User: What is the target, and where does the binder sit?

Advisor: It is a DUF3783 domain-containing protein from Thermococci, possibly just one domain of it. The site combines helices, a strand and loops, with both hydrophobic and charged side chains.

User: The binder is a 74-residue minibinder, and these are the starting sequences.

Target: MGGRVLVVGFMPDEVEKLRKALSVPVFEVPEYCRDWAVSEVVDKAAELSGSSYWHLRKFVIMHAVDNETLKEVIRSVKSLNLGRVIFATTTGTSLTWKLEDLLNELMAEDEYFKAARWAREEAKKRKGPFLDIGKK

Binder: QPLDRPPFRIEPLDDDAPIDAELLEDIRRFAEEKNRENPDIYIVIRLVLGDDGGEIEYVISLLNPEELAELLAQ

The predicted pose of the binder on its target:
């Protein structure tokens, strides 16, 4: 079992762009895998049939890739300008989860860090020249 | 005396990845909440700079105890 990428939320023409850009095999994950264990999706990736375009968010799930490959996948996907993409790797923990539970966890993580970043940016605005002028 | 360890590790995959104190605190809080929910997990957060002007991507991995033991044995 070699390194591979599972994708959810991409249109078929977007998947073709991913396949051309990435050096590892790309597999569309169809909706019927929604309640499968992630390990089953990985193991049967080459036998899957159907479009990945059943989810509102885009996911790139990397399996069995080293850190150098992980960097290359992320950079290559971002260079395609396909909108916001959530990146993940599989682990012994996540391989046992239902796919939809993994996707929900990844969205929650994305929202957590997005909210934290937004709060810091808002705090910076409050320390601008307006705040200094208003103090007496 | 036993050493306390945070329930996470940050792995910047680029030498130049900026990790400021605010980011570390966000990661610490996230990891502590996850560890409270499941005390057996360990969190590895890989940071990757994109080619598109340096926006950092976060790749978060939740390791079980066996995976943690393998990581520490390296």
């Amino acid at each position: 079992m070699g390194g591979r990428v599972l994708v959810v939320g991409f249109m078929p023409d977007e998947v073709e762009k991913l396949r051309k850009a990435l050096s590892v095999p790309v597999f569309e994950v169809p909706e019927y895998c929604r309640d499968w264990a992630v390990s089953e999706v990985v193991d049967k990736a080459a036998e899957l049939s159907g479009s990945s375009y059943w989810h509102l968010r885009k996911f790139v799930i990397m399996h069995a890739v080293d850190n150098e490959t992980l960097k290359e996948v992320i950079r290559s996907v971002k260079s395609l300008n396909l909108g916001r993409v959530i990146f993940a790797t599989t682990t012994g923990t996540s391989l046992t989860w239902k796919l939809e539970d993994l996707l929900n966890e990844l969205m929650a993580e994305d929202e957590y860090f997005k909210a934290a970043r937004w709060a810091r940016e808002e705090a910076k605005k409050r320390k601008g020249p307006f705040l200094d002028i208003g103090k007496k | 005396q036993p050493l306390d360890r945070p329930p996470f590790r940050i792995e910047p995959l680029d030498d130049d990845a900026p990790i400021d104190a605010e980011l570390l605190e966000d990661i610490r809080r996230f990891a502590e909440e996850k560890n409270r929910e499941n005390p057996d997990i360990y969190i590895v957060i890989r940071l990757v700079l994109g080619d598109d002007g340096g926006e950092i991507e976060y790749v978060i991995s939740l390791l079980n105890p066996e995976e943690l033991a393998e990581l520490l044995a390296q």

What does Gly50 to Ala do to this binder?

Advisor: All structures and binding effects here come from prediction, not from laboratory measurement. Gly50 to Ala is predicted to be harmless, with no real gain. The loop glycine only grazes the target's Arg75 and Lys78. Alanine rests against Lys78, but binder Glu55 loses its salt bridge to target Arg117, so the effects may cancel. The starting design remains the running best.

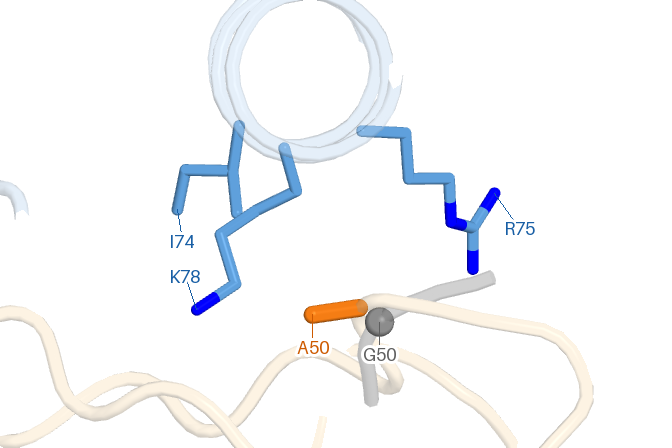
Gly50 to Ala near target Ile74, Arg75 and Lys78, with the old side chain gray, the new one orange and target residues blue. Only one of the repeated predictions is pictured each time, with dashes for its possible hydrogen bonds; the text follows the consensus of the predictions, so the two can differ.

User: What about Lys34 to Met together with Glu57 to Tyr?

Advisor: The pair is computed to be strongly unfavorable and is dropped. Helical Lys34 forms a salt bridge with target Glu105, while strand residue Glu57 pairs with target Lys78 and lies against Ile74 and Phe87. Removing both charges may be the problem, but the variant has no reliable placement, and neither mutation can be singled out.

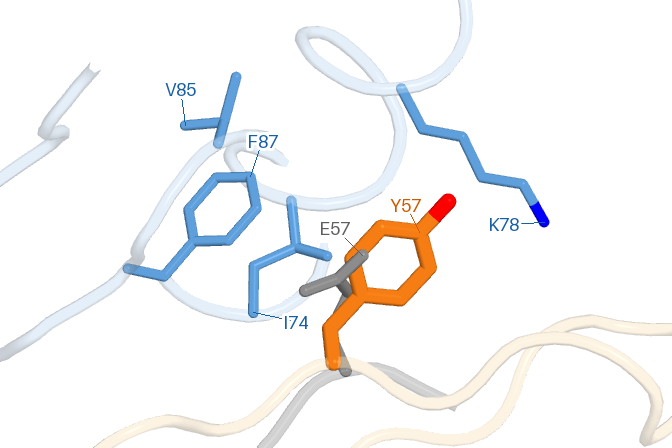
Glu57 to Tyr with target Ile74, Lys78, Val85 and Phe87.

User: And Glu22 to Asp, in the first helix?

Advisor: This variant is expected to be a weaker binder and is set aside. The shorter acid still touches target Arg120, but a backbone hydrogen bond replaces the salt bridge. Contacts shift elsewhere too: binder Asp20 pairs with target Lys124, while binder Leu13, Asp26 and Val48 each lose some packing.

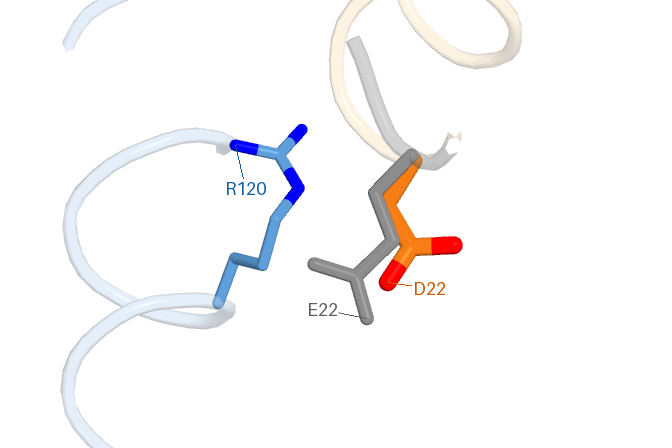
Glu22 to Asp beside target Arg120.

User: How does Leu13 to Met fare?

Advisor: It is predicted to be very harmful, so leucine stays. This loop residue nestles against the target's Asn67 and Lys71, with a backbone hydrogen bond to Lys71. With methionine, the complex cannot be modelled confidently. Both side chains are hydrophobic, so leucine's branched shape may matter.

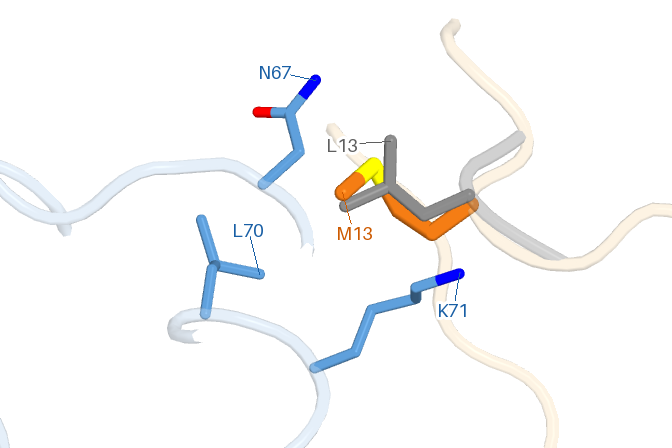
Leu13 to Met with target Asn67, Leu70 and Lys71.

User: What happens with Ala17 to Ile?

Advisor: The result is expected to be a stronger binder and becomes the running best. Neither side chain at this loop position touches the target consistently. Binder Arg46 gains packing against target Leu70, but the contacts do not show how Ile17 would cause that.

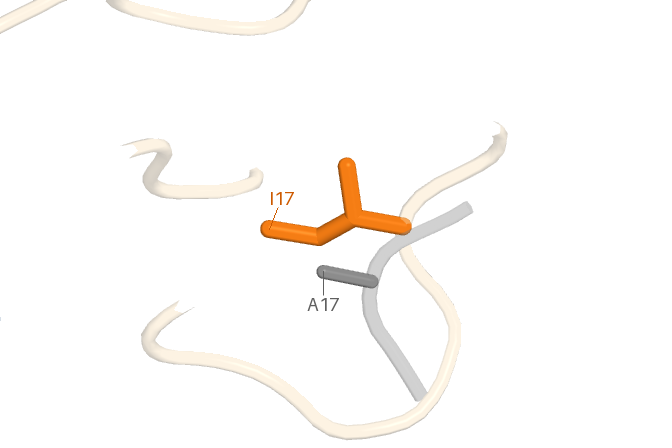
Ala17 to Ile, with no target residue close enough to be drawn.

User: How about Asp52 to Gln with Leu62 to Asn?

Advisor: Together they are computed to be highly unfavorable and are not kept. Loop residue Asp52 pairs with target Lys78. Strand residue Leu62 leans on target Trp97 and makes backbone hydrogen bonds to Thr91 and Thr93. A polar asparagine plausibly suits that aromatic neighbor poorly, but the variant's position is uncertain and the two effects cannot be separated.

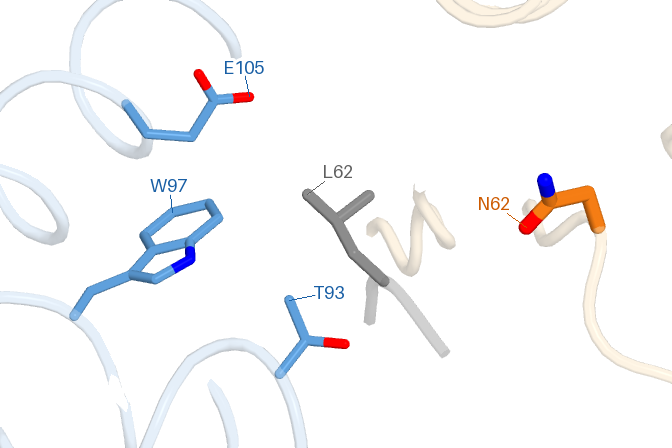
Leu62 to Asn, laid onto the earlier design's pose, with target Thr93, Trp97 and Glu105.

User: What does a round with Arg46 to His and Asn64 to Asp give?

Advisor: A weaker binder is expected, so the running best stands. Histidine keeps arginine's contact with target Leu70 and adds a hydrogen bond to Asn67. In the loop, Asp64 loses asparagine's backbone hydrogen bond to target Thr93 and only brushes Gly92 and Thr93. That loss might outweigh the gain, though neither mutation is tested alone.

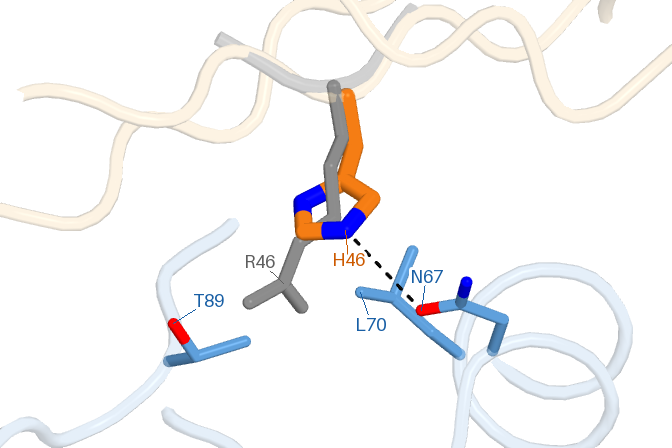
Arg46 to His with target Asn67, Leu70 and Thr89.

User: And Phe30 to Glu?

Advisor: This is predicted to be very harmful and is discarded. From the first helix, the ring lies against the target's Glu109, Tyr112 and Phe113. Glutamate retains only the Tyr112 packing and puts a negative charge near Glu109. Lost aromatic contact and repulsion probably both contribute, despite a new salt bridge between binder Lys34 and Glu109.

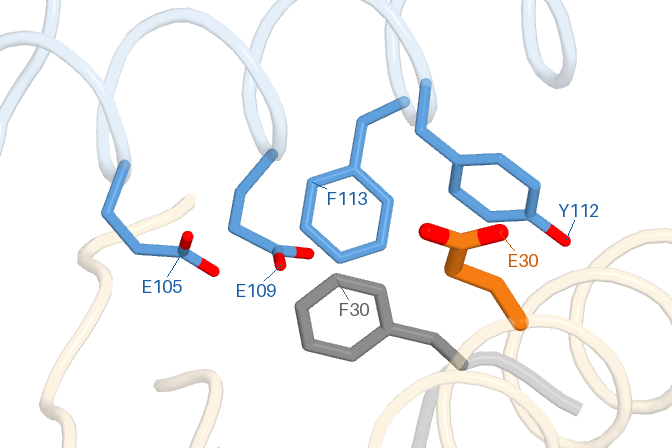
Phe30 to Glu with target Glu105, Glu109, Tyr112 and Phe113.

User: What about Glu67 to Tyr, in the second helix?

Advisor: The variant is expected to be a much weaker binder, so glutamate remains. It sits against target Thr91 and hydrogen-bonds to the backbone of Gly92. A bulky ring may be unable to do the same, although no trustworthy arrangement emerges to show this.

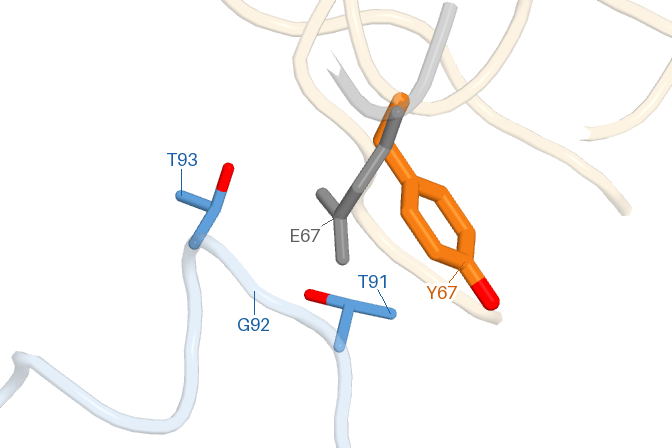
Glu67 to Tyr beside target Thr91, Gly92 and Thr93.

User: What if Glu22 to Asp is combined with Asp52 to Pro?

Advisor: The combination is computed to be favorable, and both mutations join Ile17 in the running best. This time Asp22 keeps the salt bridge to target Arg120. Pro52 gives up the one to target Lys78 and has no lasting contact. Proline may stiffen its loop, but Ile17 is also new since Asp22 was tried alone, so the credit cannot be assigned.

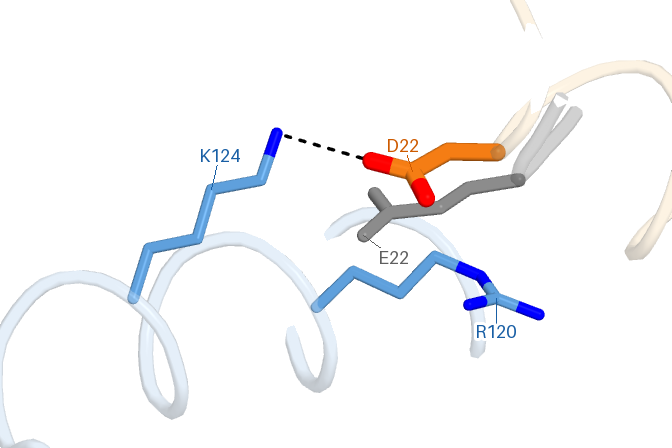
Glu22 to Asp with target Arg120 and Lys124.

User: How does Leu13 to Asp do?

Advisor: It is predicted to be severely harmful and is left behind. Leucine's contacts with target Asn67 and Lys71 give way to an uncertain placement. An acid might seem to suit the nearby lysine, but, as with methionine, the missing leucine shape may count for more.

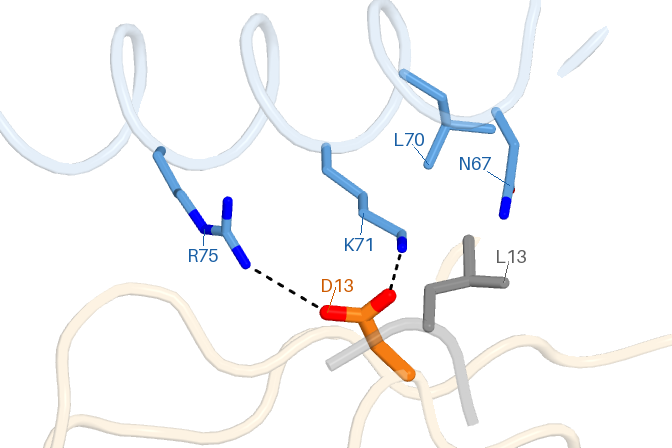
Leu13 to Asp with target Asn67, Leu70, Lys71 and Arg75.

User: And Leu49 to Pro?

Advisor: That is computed to be unfavorable, and leucine is retained. Neither residue holds a steady target contact here. Binder Leu63 gains packing on target Thr91, but binder Asp14 and Arg46 lose their bonds to target Arg75 and Thr89, respectively. Proline's restricted backbone may shift the loop and its neighbors.

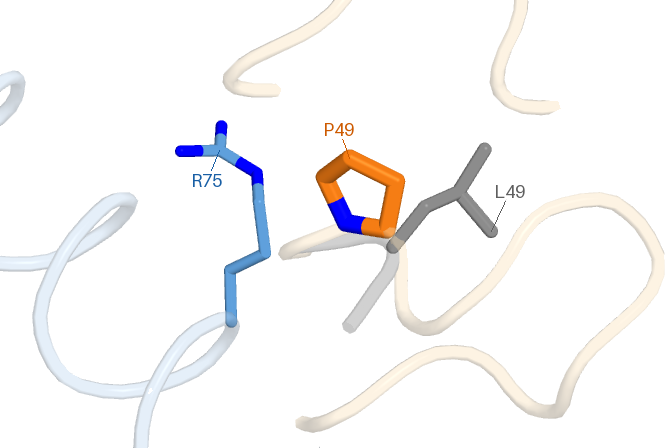
Leu49 to Pro near target Arg75.

User: What comes of Glu25 to Gln?

Advisor: Binding is predicted to be essentially unchanged, and the running best stays. The helical glutamate touches target Arg120 without a salt bridge, and glutamine loses that contact. It appears to contribute little.

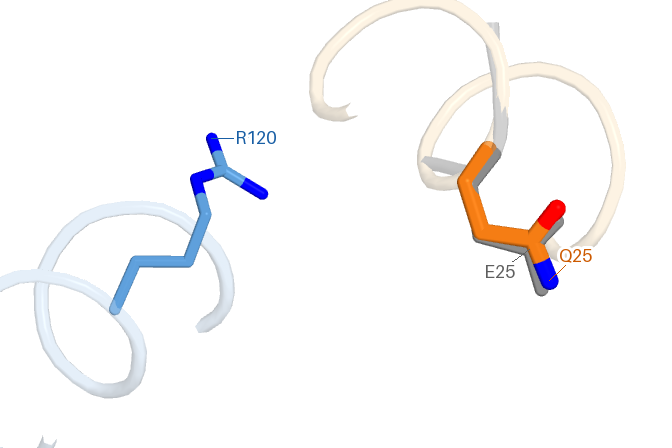
Glu25 to Gln near target Arg120.

User: And Ile27 to Val, in the same helix?

Advisor: This is predicted to be harmless, but offers no advantage and is not adopted. Isoleucine rests on target Phe113, which the shorter valine hardly reaches. Binder Phe30 and Ile60 also meet that ring, which may explain the tolerance.

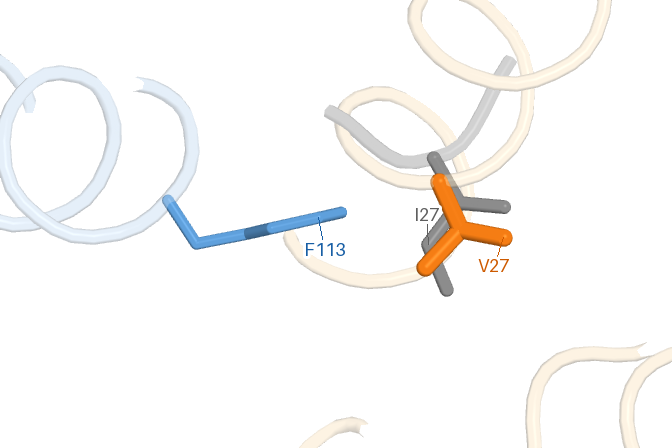
Ile27 to Val beside target Phe113.

User: What does Val59 to Ile do?

Advisor: It is predicted to be helpful and enters the running best. From the third strand, valine contacts the target's Leu70 and Ala88, whereas isoleucine meets Leu70, Ile74 and Phe87. The extra carbon probably fills this hydrophobic patch more fully while preserving the branching that suits a strand.

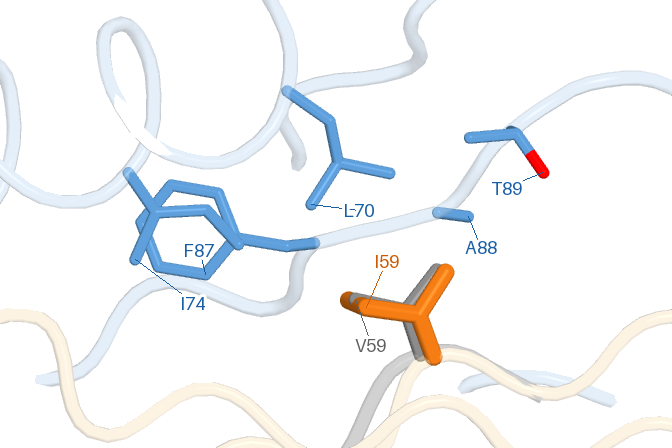
Val59 to Ile with target Leu70, Ile74, Phe87, Ala88 and Thr89.

User: What about Leu13 to Arg?

Advisor: A far weaker binder is expected, so it is not carried forward. Leucine's fit against target Asn67 and Lys71 again gives way to an unreliable complex. With neutral, acidic and basic replacements all faring poorly, shape is a likelier common cause than charge.

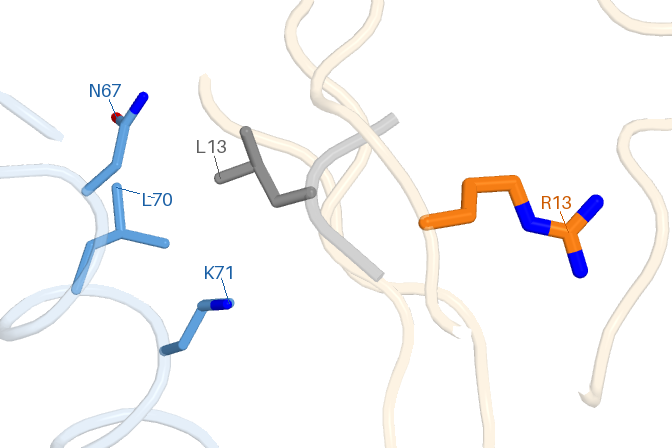
Leu13 to Arg, laid onto the earlier design's pose, with target Asn67, Leu70 and Lys71.

User: And Tyr58 to Pro?

Advisor: The mutation is computed to be roughly neutral, leaving the running best as it is. Both residues touch target Phe113, so the aromatic ring seems dispensable. Proline often disrupts strands, and the contacts do not explain why this one accepts it.

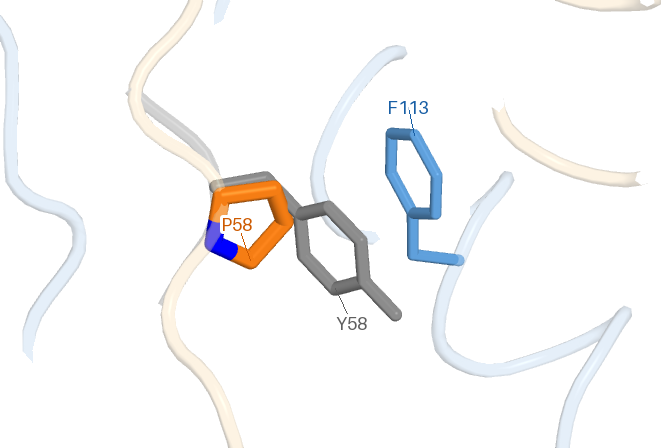
Tyr58 to Pro beside target Phe113.

User: How does Ile59 to Ala fare?

Advisor: It is computed to be strongly unfavorable, so isoleucine stays. Alanine still touches target Leu70 and Phe87 but loses Ile74. Binder Arg46 loses its hydrogen bond to target Thr89, and binder Glu57 trades contacts with target Arg84 and Phe87 for one with Ile74. The order of isoleucine over valine, with alanine well below isoleucine, suggests that this patch needs filling.

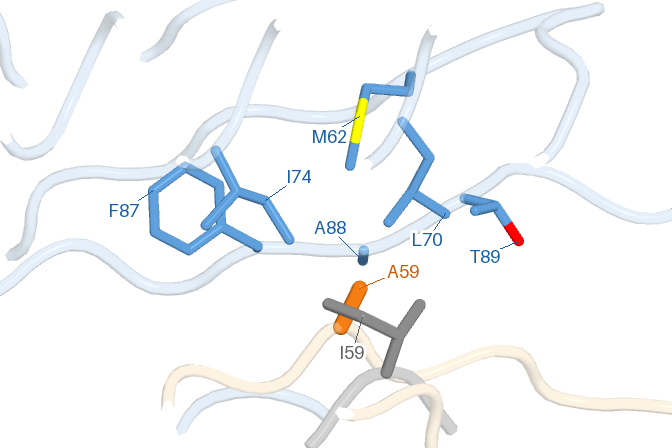
Ile59 to Ala with target Met62, Leu70, Ile74, Phe87, Ala88 and Thr89.

User: Which design is best overall?

Advisor: The one carrying Ala17 to Ile, Glu22 to Asp, Asp52 to Pro and Val59 to Ile. It is expected to be a much stronger binder than the start, and its interface is modelled with confidence.

Final binder: QPLDRPPFRIEPLDDDIPIDADLLEDIRRFAEEKNRENPDIYIVIRLVLGDPGGEIEYIISLLNPEELAELLAQ

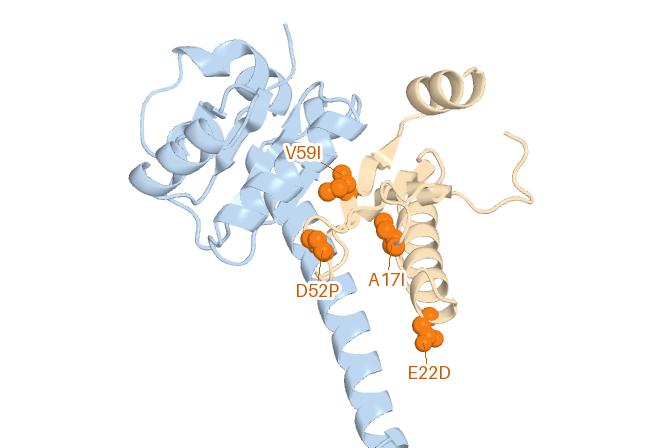
The whole final complex, with the target pale blue, the binder pale orange and side chains that differ from the start as orange spheres.

User: So what does this target want from a binder?

Advisor: The predictions favor well-fitted hydrophobic side chains at three binder positions: isoleucine at 59 against target Leu70, Ile74 and Phe87; phenylalanine at 30 against target Tyr112 and Phe113; and leucine at 13 against target Asn67 and Lys71. They also favor binder Glu67, which hydrogen-bonds to the target loop at Gly92.

Around these, the best model pairs binder Asp22 and Asp26 with target Arg120, binder Glu57 with target Lys78 and Arg84, and binder Lys34 with target Glu105. Binder Arg46 bonds to target Asn67 and Thr89, and binder Leu62 covers target Trp97. The individual worth of these contacts is less certain, as most were changed only in pairs or not at all.

Binder positions 25, 27, 50 and 58 tolerate the substitutions tried. The predictions argue against replacing Leu13, shrinking Ile59, placing an acid at 30 next to target Glu109, or putting tyrosine at 67 or proline at 49.